Q: The target is a NUDIX hydrolase from Balneolaceae: MSSRSVNNRIRIRSCGVLIEDGRLLLVELLSPVTESWIWIPPGGEVNFGESLEEAVIREFQEETGLKVSIDQLLEVNEVIKPPIHAVEVYFVVNREGGKLALGMDPELAADAQILRNIGFFTKNEIREMEIAPEGLTDKLHALLD
The starting binder is an antibody Fv: VH: QVQLQESGPGLVKPSETLSLTCTVSGFSISDYSWHWVRQAPGKGLEWLGVIFLNGRKYYNTPFTSRLTISVDTSKNQFSLKLSSVTAADTAVYYCARDDNNAFDHWGQGTLVTVSS VL: EIVLTQSPDFQSVTPKEKVTITCRASQSVSKSLHWYQQKPDQSPKLLIKHASTLESGIPSRFSGSGSGTDFTLTINSLEAEDAATYYCQQTKRASETFGQGTKLEIK

The two are predicted to dock like this:
């Protein structure tokens, strides 16, 4: 039997919602739950000793090349699909600098997230996409006008 | 125009390692993701794995213990190694370019026969 | 693993006829489904990407439709050069898969 459930721990993920010119920034991530490609706001696992805000700022830089600042807490989401158990914290963020590029950091850990795409998407484009987390969709649409 | 060309030995002995190289011309290999696909004689297409433009790799489940995909950006090449081969690994091997998740360019394919 | 089942496995066809090939996925692949043509002794060639988008340079007699689990490739007026084997491919799950193929031959 696979030992994917050997961790049996709760992961804390910190994620950022960046909206510019009516477009939401998303990355296409290999879901650890379904092993499917999904679109999701940038973010990742909080390291030991790291705050939620530090984690989302770090993950944004690593995944997107952008430097961001935290505006406000948007939502807490739970993913409970054994062997995966995660608490995800979503912040609204603002761009402070950097140049958009899909992360090419060669120092990414072996268990780091696998990304294959990045982009800014309008509200209309998002309606036709499979976006995680599903429960955040209404709030994202409200933010996009 | 992008062109892909597979090269390597056409005959490999059982239990040895199959090694192939895909040479890419017309584009920089670091701007795309690259795949290996094979086709046993008279059979359908079987996906083997990918190396993403960010250097990450993903291998089809049956091959995770035997397959290695690597890239040499200085030669604009990427390669396939498949260890511990058997007759079941006899196939035409293709390299392919990933453009927005579809394979828009394929090499011509190279037949590798696994035989004593 | 997502299994893609094509229908039919084989069809003998007459030029000018409309031909329909189906691909059924064992789980939803959304629109991450692509179609390829492989002529004898040649490499696969991309025809349709993302279920319905015609690849540049492909004749307009080819079209694709569907989403989720049920997909269709249509050739509206078959030409002799369309004799080939056709494959669907899903890229929704990371271990990607192809259908078993549909062979079209000219009568």
């Amino acid at each position: 039997m696979s030992s994917r459930s050997v961790n049996n721990r709760i992961r804390i993920r910190s994620c950022g919602v960046l909206i510019e010119d009516g477009r939401l920034l998303l990355v296409e991530l290999l879901s650890p739950v379904t092993e499917s490609w999904i679109w999701i706001p940038p973010g990742g696992e909080v390291n030991f000793g790291e705050s939620l805000e530090e984690a989302v700022i770090r993950e944004f830089q690593e995944e997107t090349g952008l430097k961001v600042s935290i505006d406000q807490l948007l939502e807490v989401n739970e993913v409970i699909k054994p062997p995966i158990h995660a608490v995800e914290v979503y912040f609204v963020v603002n761009r402070e600098g950097g140049k958009l590029a899909l992360g090419m950091d060669p120092e990414l850990a072996a268990d780091a997230q696998i990304l294959r795409n990045i982009g800014f998407f309008t509200k209309n484009e998002i309606r036709e996409m499979e976006i995680a987390p599903e429960g955040l969709t209404d709030k994202l649409h409200a933010l996009l006008d | 125009q992008v062109q892909l060309q597979e090269s390597g030995p056409g005959l490999v002995k059982p239990s040895e390692t199959l090694s192939l190289t895909c040479t890419v011309s017309g584009f920089s290999i670091s701007d795309y993701s690259w795949h290996w696909v094979r086709q046993a004689p008279g059979k359908g297409l079987e996906w083997l794995g990918v190396i993403f433009l960010n250097g990450r790799k993903y291998y089809n489940t049956p091959f995770t213990s035997r397959l290695t995909i690597s890239v040499d950006t200085s030669k604009n090449q990427f390669s396939l190694k498949l260890s511990s081969v058997t007759a079941a690994d006899t196939a035409v091997y293709y390299c392919a370019r990933d453009d927005n998740n579809a394979f828009d360019h394929w090499g011509q394919g190279t037949l590798v026969t696994v035989s004593s | 693993e997502i299994v893609l089942t094509q229908s039919p496995d084989f069809q003998s066809v007459t030029p000018k006829e409309k031909v329909t090939i189906t691909c059924r996925a064992s789980q939803s692949v959304s629109k991450s489904l692509h179609w390829y043509q492989q002529k004898p002794d040649q490499s696969p060639k991309l025809l349709i990407k993302h279920a319905s988008t015609l690849e540049s340079g492909i004749p307009s007699r080819f079209s694709g439709s569907g989403s989720g689990t049920d997909f269709t490739l249509t050739i509206n007026s078959l030409e002799a050069e369309d004799a080939a084997t056709y494959y669907c491919q899903q890229t929704k799950r990371a271990s990607e898969t192809f259908g078993q193929g549909t062979k079209l031959e000219i009568k």
How does it sit on the target?

A: The structures and outcomes described here are computed predictions, plausible but unverified by measurement. With each chain numbered sequentially, heavy-chain CDR-H2 lies along a target loop that includes L102, M104 and I114, and heavy-chain F52 rests against target W37, I114 and R116. In CDR-H3, heavy-chain N100 and N101 hydrogen-bond to target N117 and R116, respectively. Light-chain CDR-L3 pairs backbone to backbone with a target strand at E35 and W37.

Q: Would light-chain K92R be a gain or a loss for binding?

A: A predicted loss, so the starting design remains the parent, the best design so far. Arginine keeps this CDR-L3 position's hydrogen bonds to the target W37 backbone and its salt bridge with target E130, but loses lysine's packing against target S36. Shape seems to matter as well as charge.

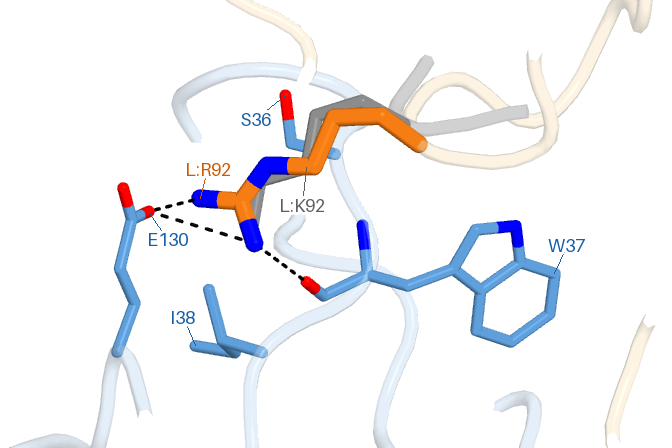
Light-chain K92R, with the old side chain in gray, the new one in orange, and target S36, W37, I38 and E130 in blue. In every panel, a dashed line is a polar contact in that particular model; only those that persist from model to model count as bonds in the text.

Q: Is heavy-chain N100W likely to strengthen binding?

A: Yes, likely, and this variant becomes the parent. Asparagine hydrogen-bonds to target N117, whereas tryptophan lies against target W39 and F121, and neighboring heavy-chain N101 picks up a bond to N117. The large ring probably adds aromatic packing while the polar target residue keeps a partner.

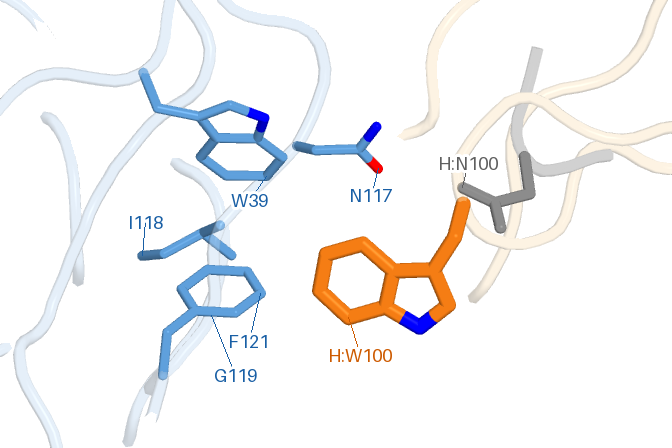
Heavy-chain N100W beside target W39, N117 and F121.

Q: Say whether light-chain T91G with K92M hurts or helps binding.

A: The pair is predicted to hurt badly and is dropped. In the parent, light-chain T91 bonds through its backbone to target R116, and light-chain K92 engages target S36, W37 and E130. The variant cannot be placed reliably, so its contacts are unknown. Methionine removes a charge and glycine may loosen the loop, but their effects cannot be separated.

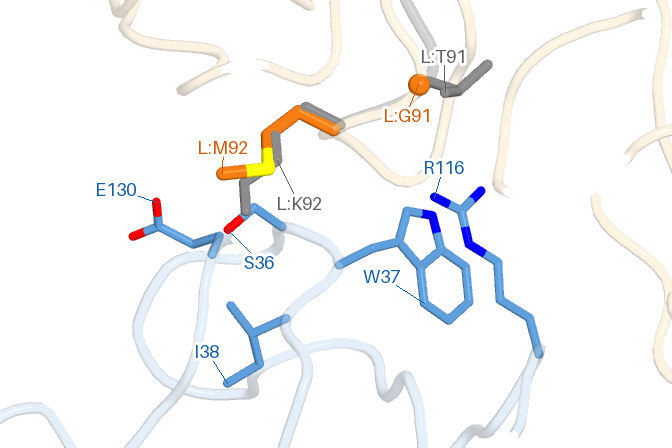
Light-chain T91G and K92M with target S36, W37, R116 and E130.

Q: How would you rate light-chain E96R for binding?

A: Very harmful, most likely, and the parent stands. This CDR-L3 glutamate forms a salt bridge with target R116. No dependable bound arrangement emerges with arginine, but a reasonable inference is that reversing the charge turns attraction into repulsion.

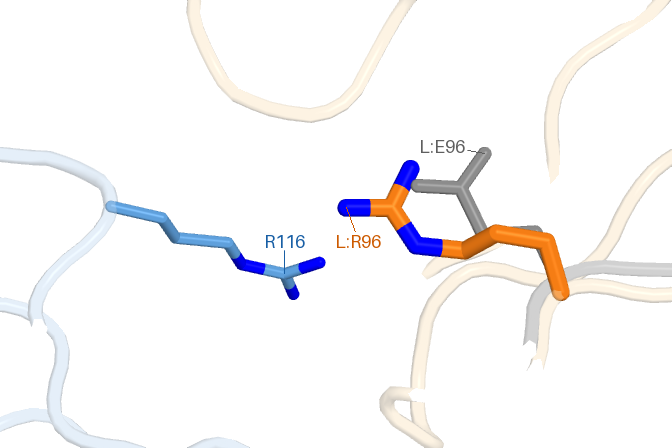
Light-chain E96R with target R116.

Q: Is binding gained or reduced with heavy-chain R56Q and Y58L?

A: Gained, in the prediction, and both edits join the parent. At heavy-chain 56, arginine touches target I114 and forms a salt bridge with target D105. Glutamine gives up that bridge, packs against target M104 and I114, and hydrogen-bonds to the target backbone at Q113 and L115. At heavy-chain 58, leucine settles against target L30, which tyrosine only grazes in the parent. Heavy-chain N54 also gains contact with target G103. CDR-H2 appears to fit more closely, though neither edit can take the credit alone.

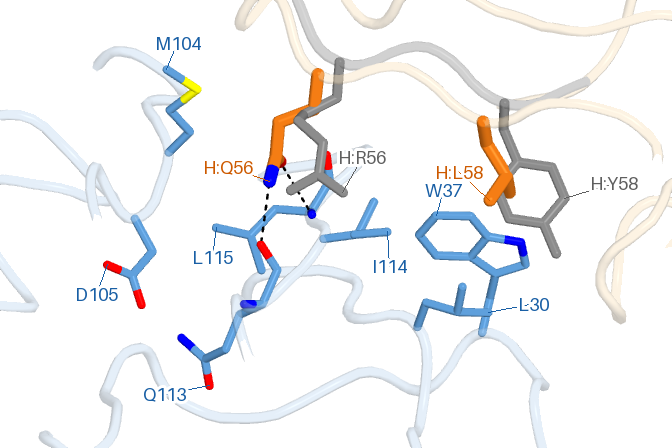
Heavy-chain R56Q and Y58L among target L30, M104, D105, Q113, I114 and L115.

Q: Would heavy-chain Q56L be a gain or a loss?

A: An expected loss, so glutamine stays. Leucine still touches target I114 but loses target M104 and the backbone hydrogen bonds, while heavy-chain F52 loses its contact with I114. Heavy-chain L58 gains packing against target W37, and light-chain K31 a salt bridge with target E128. Leucine's shape may suit this loop poorly, although the contacts leave the decisive change unclear.

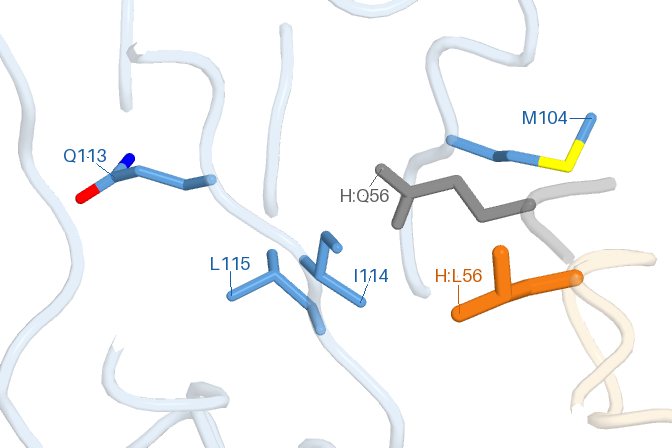
Heavy-chain Q56L beside target M104, Q113, I114 and L115.

Q: Is heavy-chain Y32D with light-chain K92R likely to strengthen binding?

A: No, the pair probably weakens it, and neither edit is kept. Heavy-chain 32, in CDR-H1, has no consistent target contact before or after. The light-chain arginine again keeps the bonds to target W37 and E130 while losing S36. Since that edit is unfavorable alone, it could account for the result.

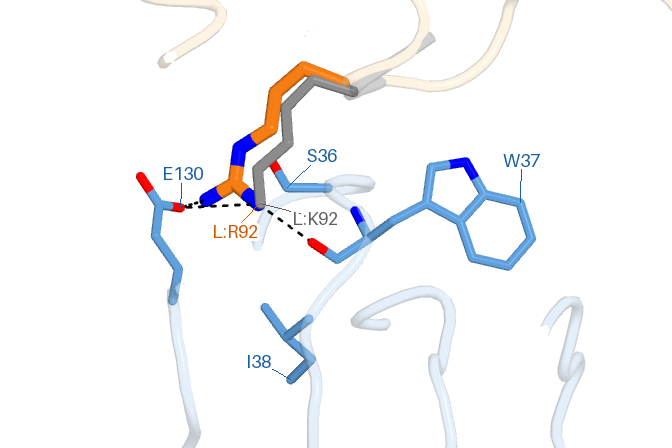
Light-chain K92R with target S36, W37, I38 and E130.

Q: Does light-chain T91D hurt or help?

A: Neither, by prediction, so the parent keeps threonine. Aspartate preserves the backbone hydrogen bond to target R116 and adds a salt bridge to it, while heavy-chain L58 gains contact with target W37. The cost of stripping water from a charged group may cancel the new attraction.

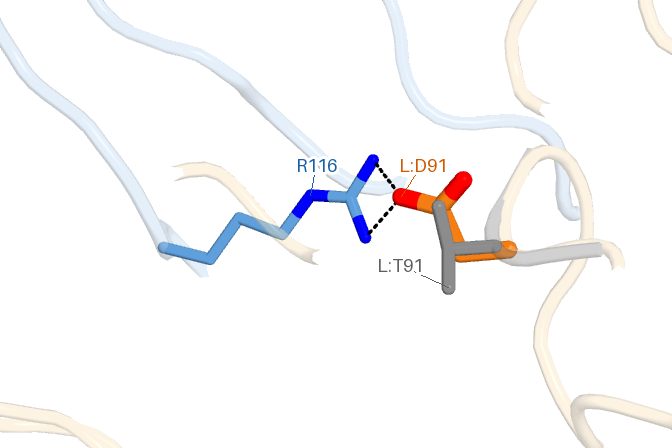
Light-chain T91D beside target R116.

Q: Rate heavy-chain W100N together with light-chain T91W.

A: Strongly harmful, most likely, and both are discarded. Heavy-chain W100 rests on target W39, N117 and F121, while asparagine here finds no stable partner. The light-chain tryptophan keeps the backbone bond to target R116 and adds packing against target W37 and R116. Losing the heavy-chain ring probably contributes, but this trial cannot show whether the new ring is itself a burden.

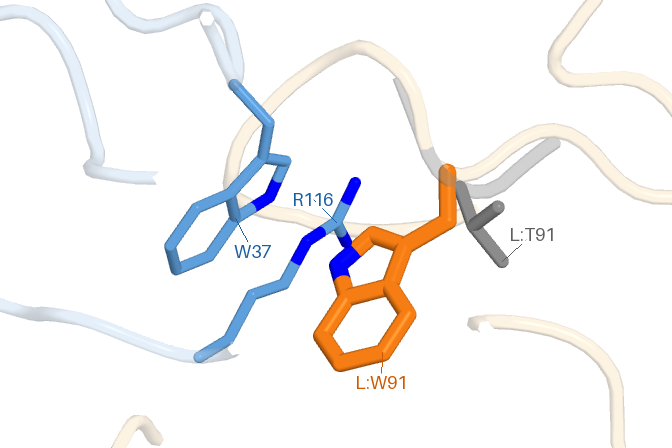
Light-chain T91W with target W37 and R116.

Q: Is binding gained or reduced with heavy-chain Q56V?

A: Neither; predicted binding is about unchanged, and the parent stays. Valine loses glutamine's bonds to the target backbone and only brushes target M104, L108 and I114. The shifts at heavy-chain F52 and L58 and light-chain K31 match those seen with leucine. Those hydrogen bonds therefore seem dispensable, and the contacts do not explain why valine fares better than leucine.

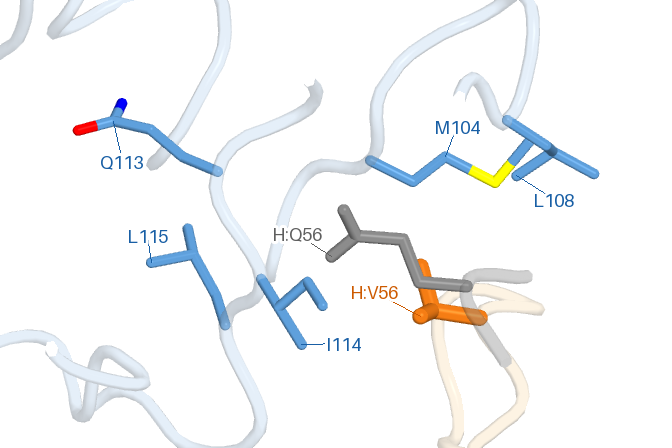
Heavy-chain Q56V among target M104, L108, Q113, I114 and L115.

Q: Would heavy-chain L53D with N101D be a gain or a loss?

A: A computed loss, so neither carries forward. Aspartate at heavy-chain 53 gives up leucine's hydrophobic contact with target L102. Heavy-chain N101 hydrogen-bonds to target E28, R116 and N117; aspartate keeps the N117 bond and forms a salt bridge with R116, but puts its negative charge near E28. Heavy-chain N54 also loses its hold on target L102 and the L115 backbone. Lost packing, repulsion or both could be responsible.

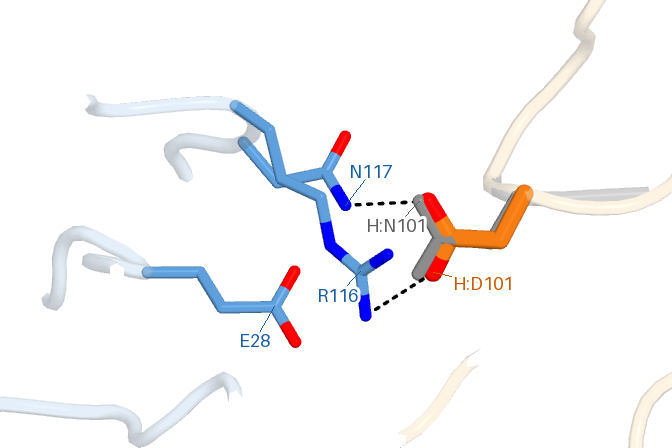
Heavy-chain N101D with target E28, R116 and N117.

Q: Is light-chain R93G likely to strengthen binding?

A: Yes, likely, and the edit enters the parent. Arginine leans against target S36, whereas glycine makes a backbone hydrogen bond to target W37. Glycine can adopt backbone angles that other residues resist, which may let CDR-L3 align better with the target strand.

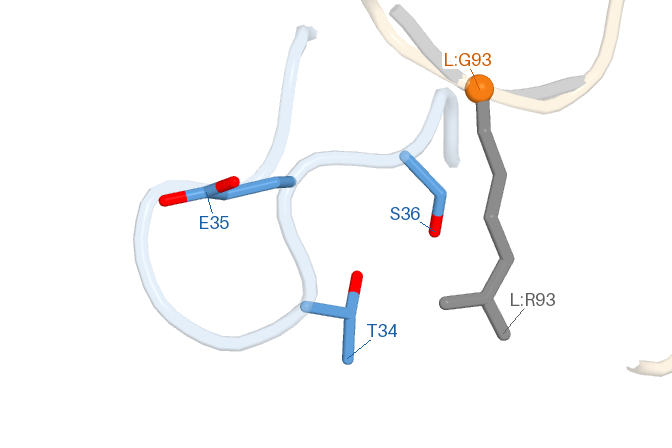
Light-chain R93G beside target T34, E35 and S36.

Q: Say whether light-chain K92V with A94N hurts or helps.

A: The pair is expected to hurt greatly, and the parent is retained. Valine keeps the backbone pairing with target W37 but loses lysine's additional bond to that residue, its packing against target S36 and its salt bridge with target E130. Asparagine, like alanine, touches target L30 and pairs with the target E35 backbone. The lost contacts point toward valine, though neither edit is isolated.

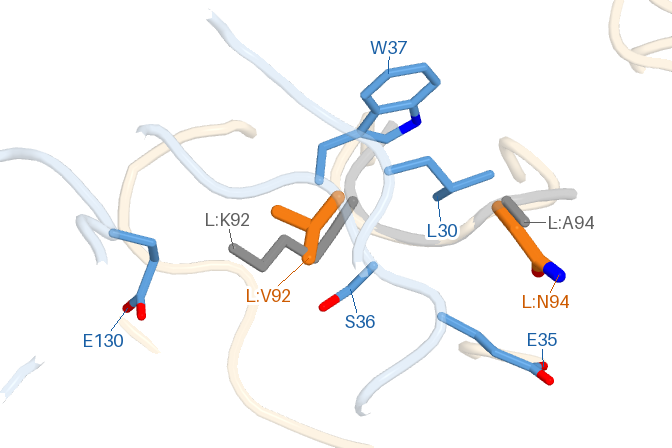
Light-chain K92V and A94N with target L30, E35, S36, W37 and E130.

Q: How does light-chain T91D rate with light-chain G93 now in the parent?

A: Neutral, most likely, and it is not adopted. Aspartate again keeps the backbone bond and adds a salt bridge to target R116. Even with glycine nearby, the extra charge pair brings no evident benefit.

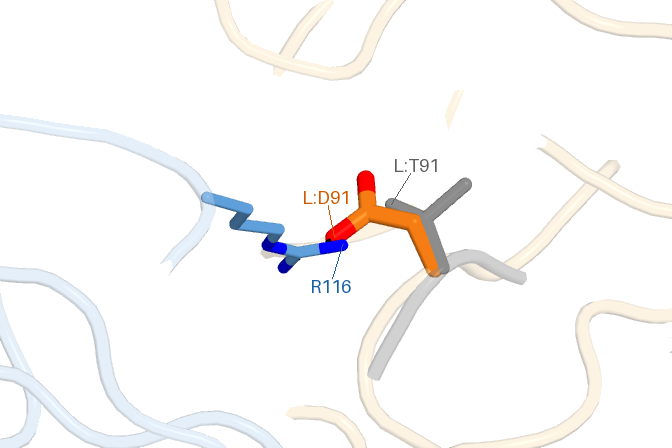
Light-chain T91D with target R116.

Q: Is binding gained or reduced with heavy-chain F103L?

A: Neither; modelled binding is about the same, so phenylalanine stays. Neither side chain at this CDR-H3 position makes lasting contact with the target. Heavy-chain N54 loses packing against target L102 and M104, apparently at little cost.

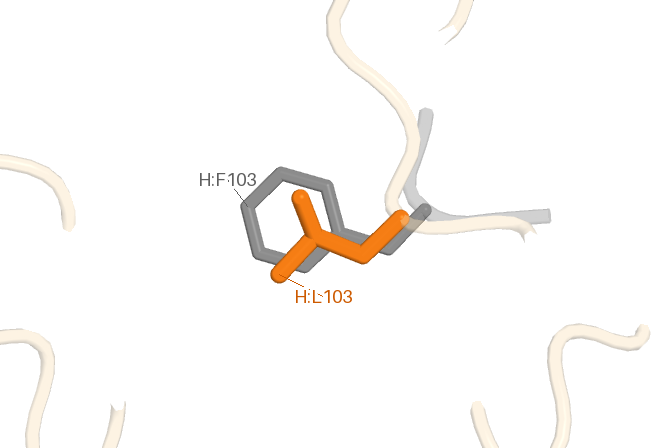
Heavy-chain F103L, with no target residue near enough to be drawn.

Q: Would light-chain T91S be a gain or a loss?

A: Neither one is predicted, and the parent is unchanged. Serine and threonine both bond to target R116 through the backbone, which probably explains why threonine's extra methyl group matters little.

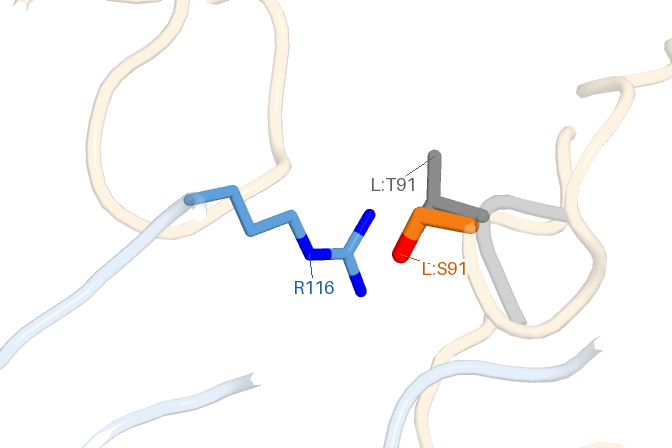
Light-chain T91S beside target R116.

Q: Which design comes out best overall?

A: The one carrying heavy-chain R56Q, Y58L and N100W with light-chain R93G. It is predicted to bind far better than the start, with a confidently modelled interface.
Its sequence is: VH: QVQLQESGPGLVKPSETLSLTCTVSGFSISDYSWHWVRQAPGKGLEWLGVIFLNGQKLYNTPFTSRLTISVDTSKNQFSLKLSSVTAADTAVYYCARDDWNAFDHWGQGTLVTVSS VL: EIVLTQSPDFQSVTPKEKVTITCRASQSVSKSLHWYQQKPDQSPKLLIKHASTLESGIPSRFSGSGSGTDFTLTINSLEAEDAATYYCQQTKGASETFGQGTKLEIK

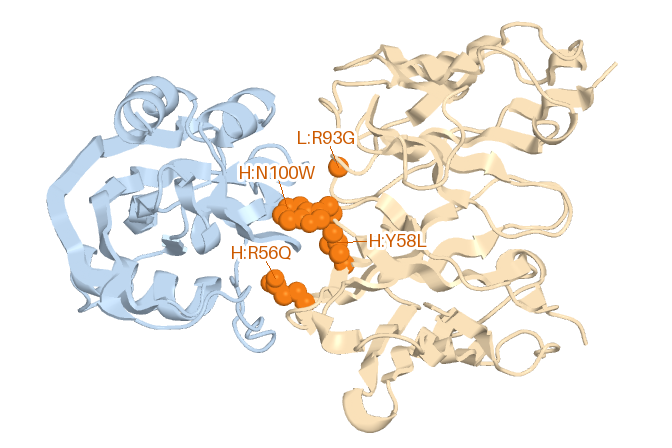
The whole final complex, with the target in pale blue, the binder in pale orange, and side chains that differ from the start as orange spheres.

Q: What does this target want from a binder?

A: In CDR-H3, the predictions favor tryptophan at heavy-chain 100 against target W39 and F121, beside a neutral asparagine at 101 that bonds to target E28, R116 and N117. In CDR-H2, the favored design sets hydrophobic heavy-chain F52, L53 and L58 against target W37, L102 and L30, respectively, while heavy-chain N54 and Q56 bond to the target loop's backbone. Valine serves about as well at heavy-chain 56.

In CDR-L3, they favor backbone pairing with the target strand, with glycine at light-chain 93, lysine at light-chain 92 reaching target E130, and glutamate at light-chain 96 to complement target R116. Light-chain 91 accepts threonine, serine or aspartate.

They argue against arginine at light-chain 92 or 96, leucine at heavy-chain 56, and giving up the ring at heavy-chain 100. Less certainly, because the evidence comes from paired edits, they also discourage uncharged replacements at light-chain 92 and acidic ones at heavy-chain 53 and 101.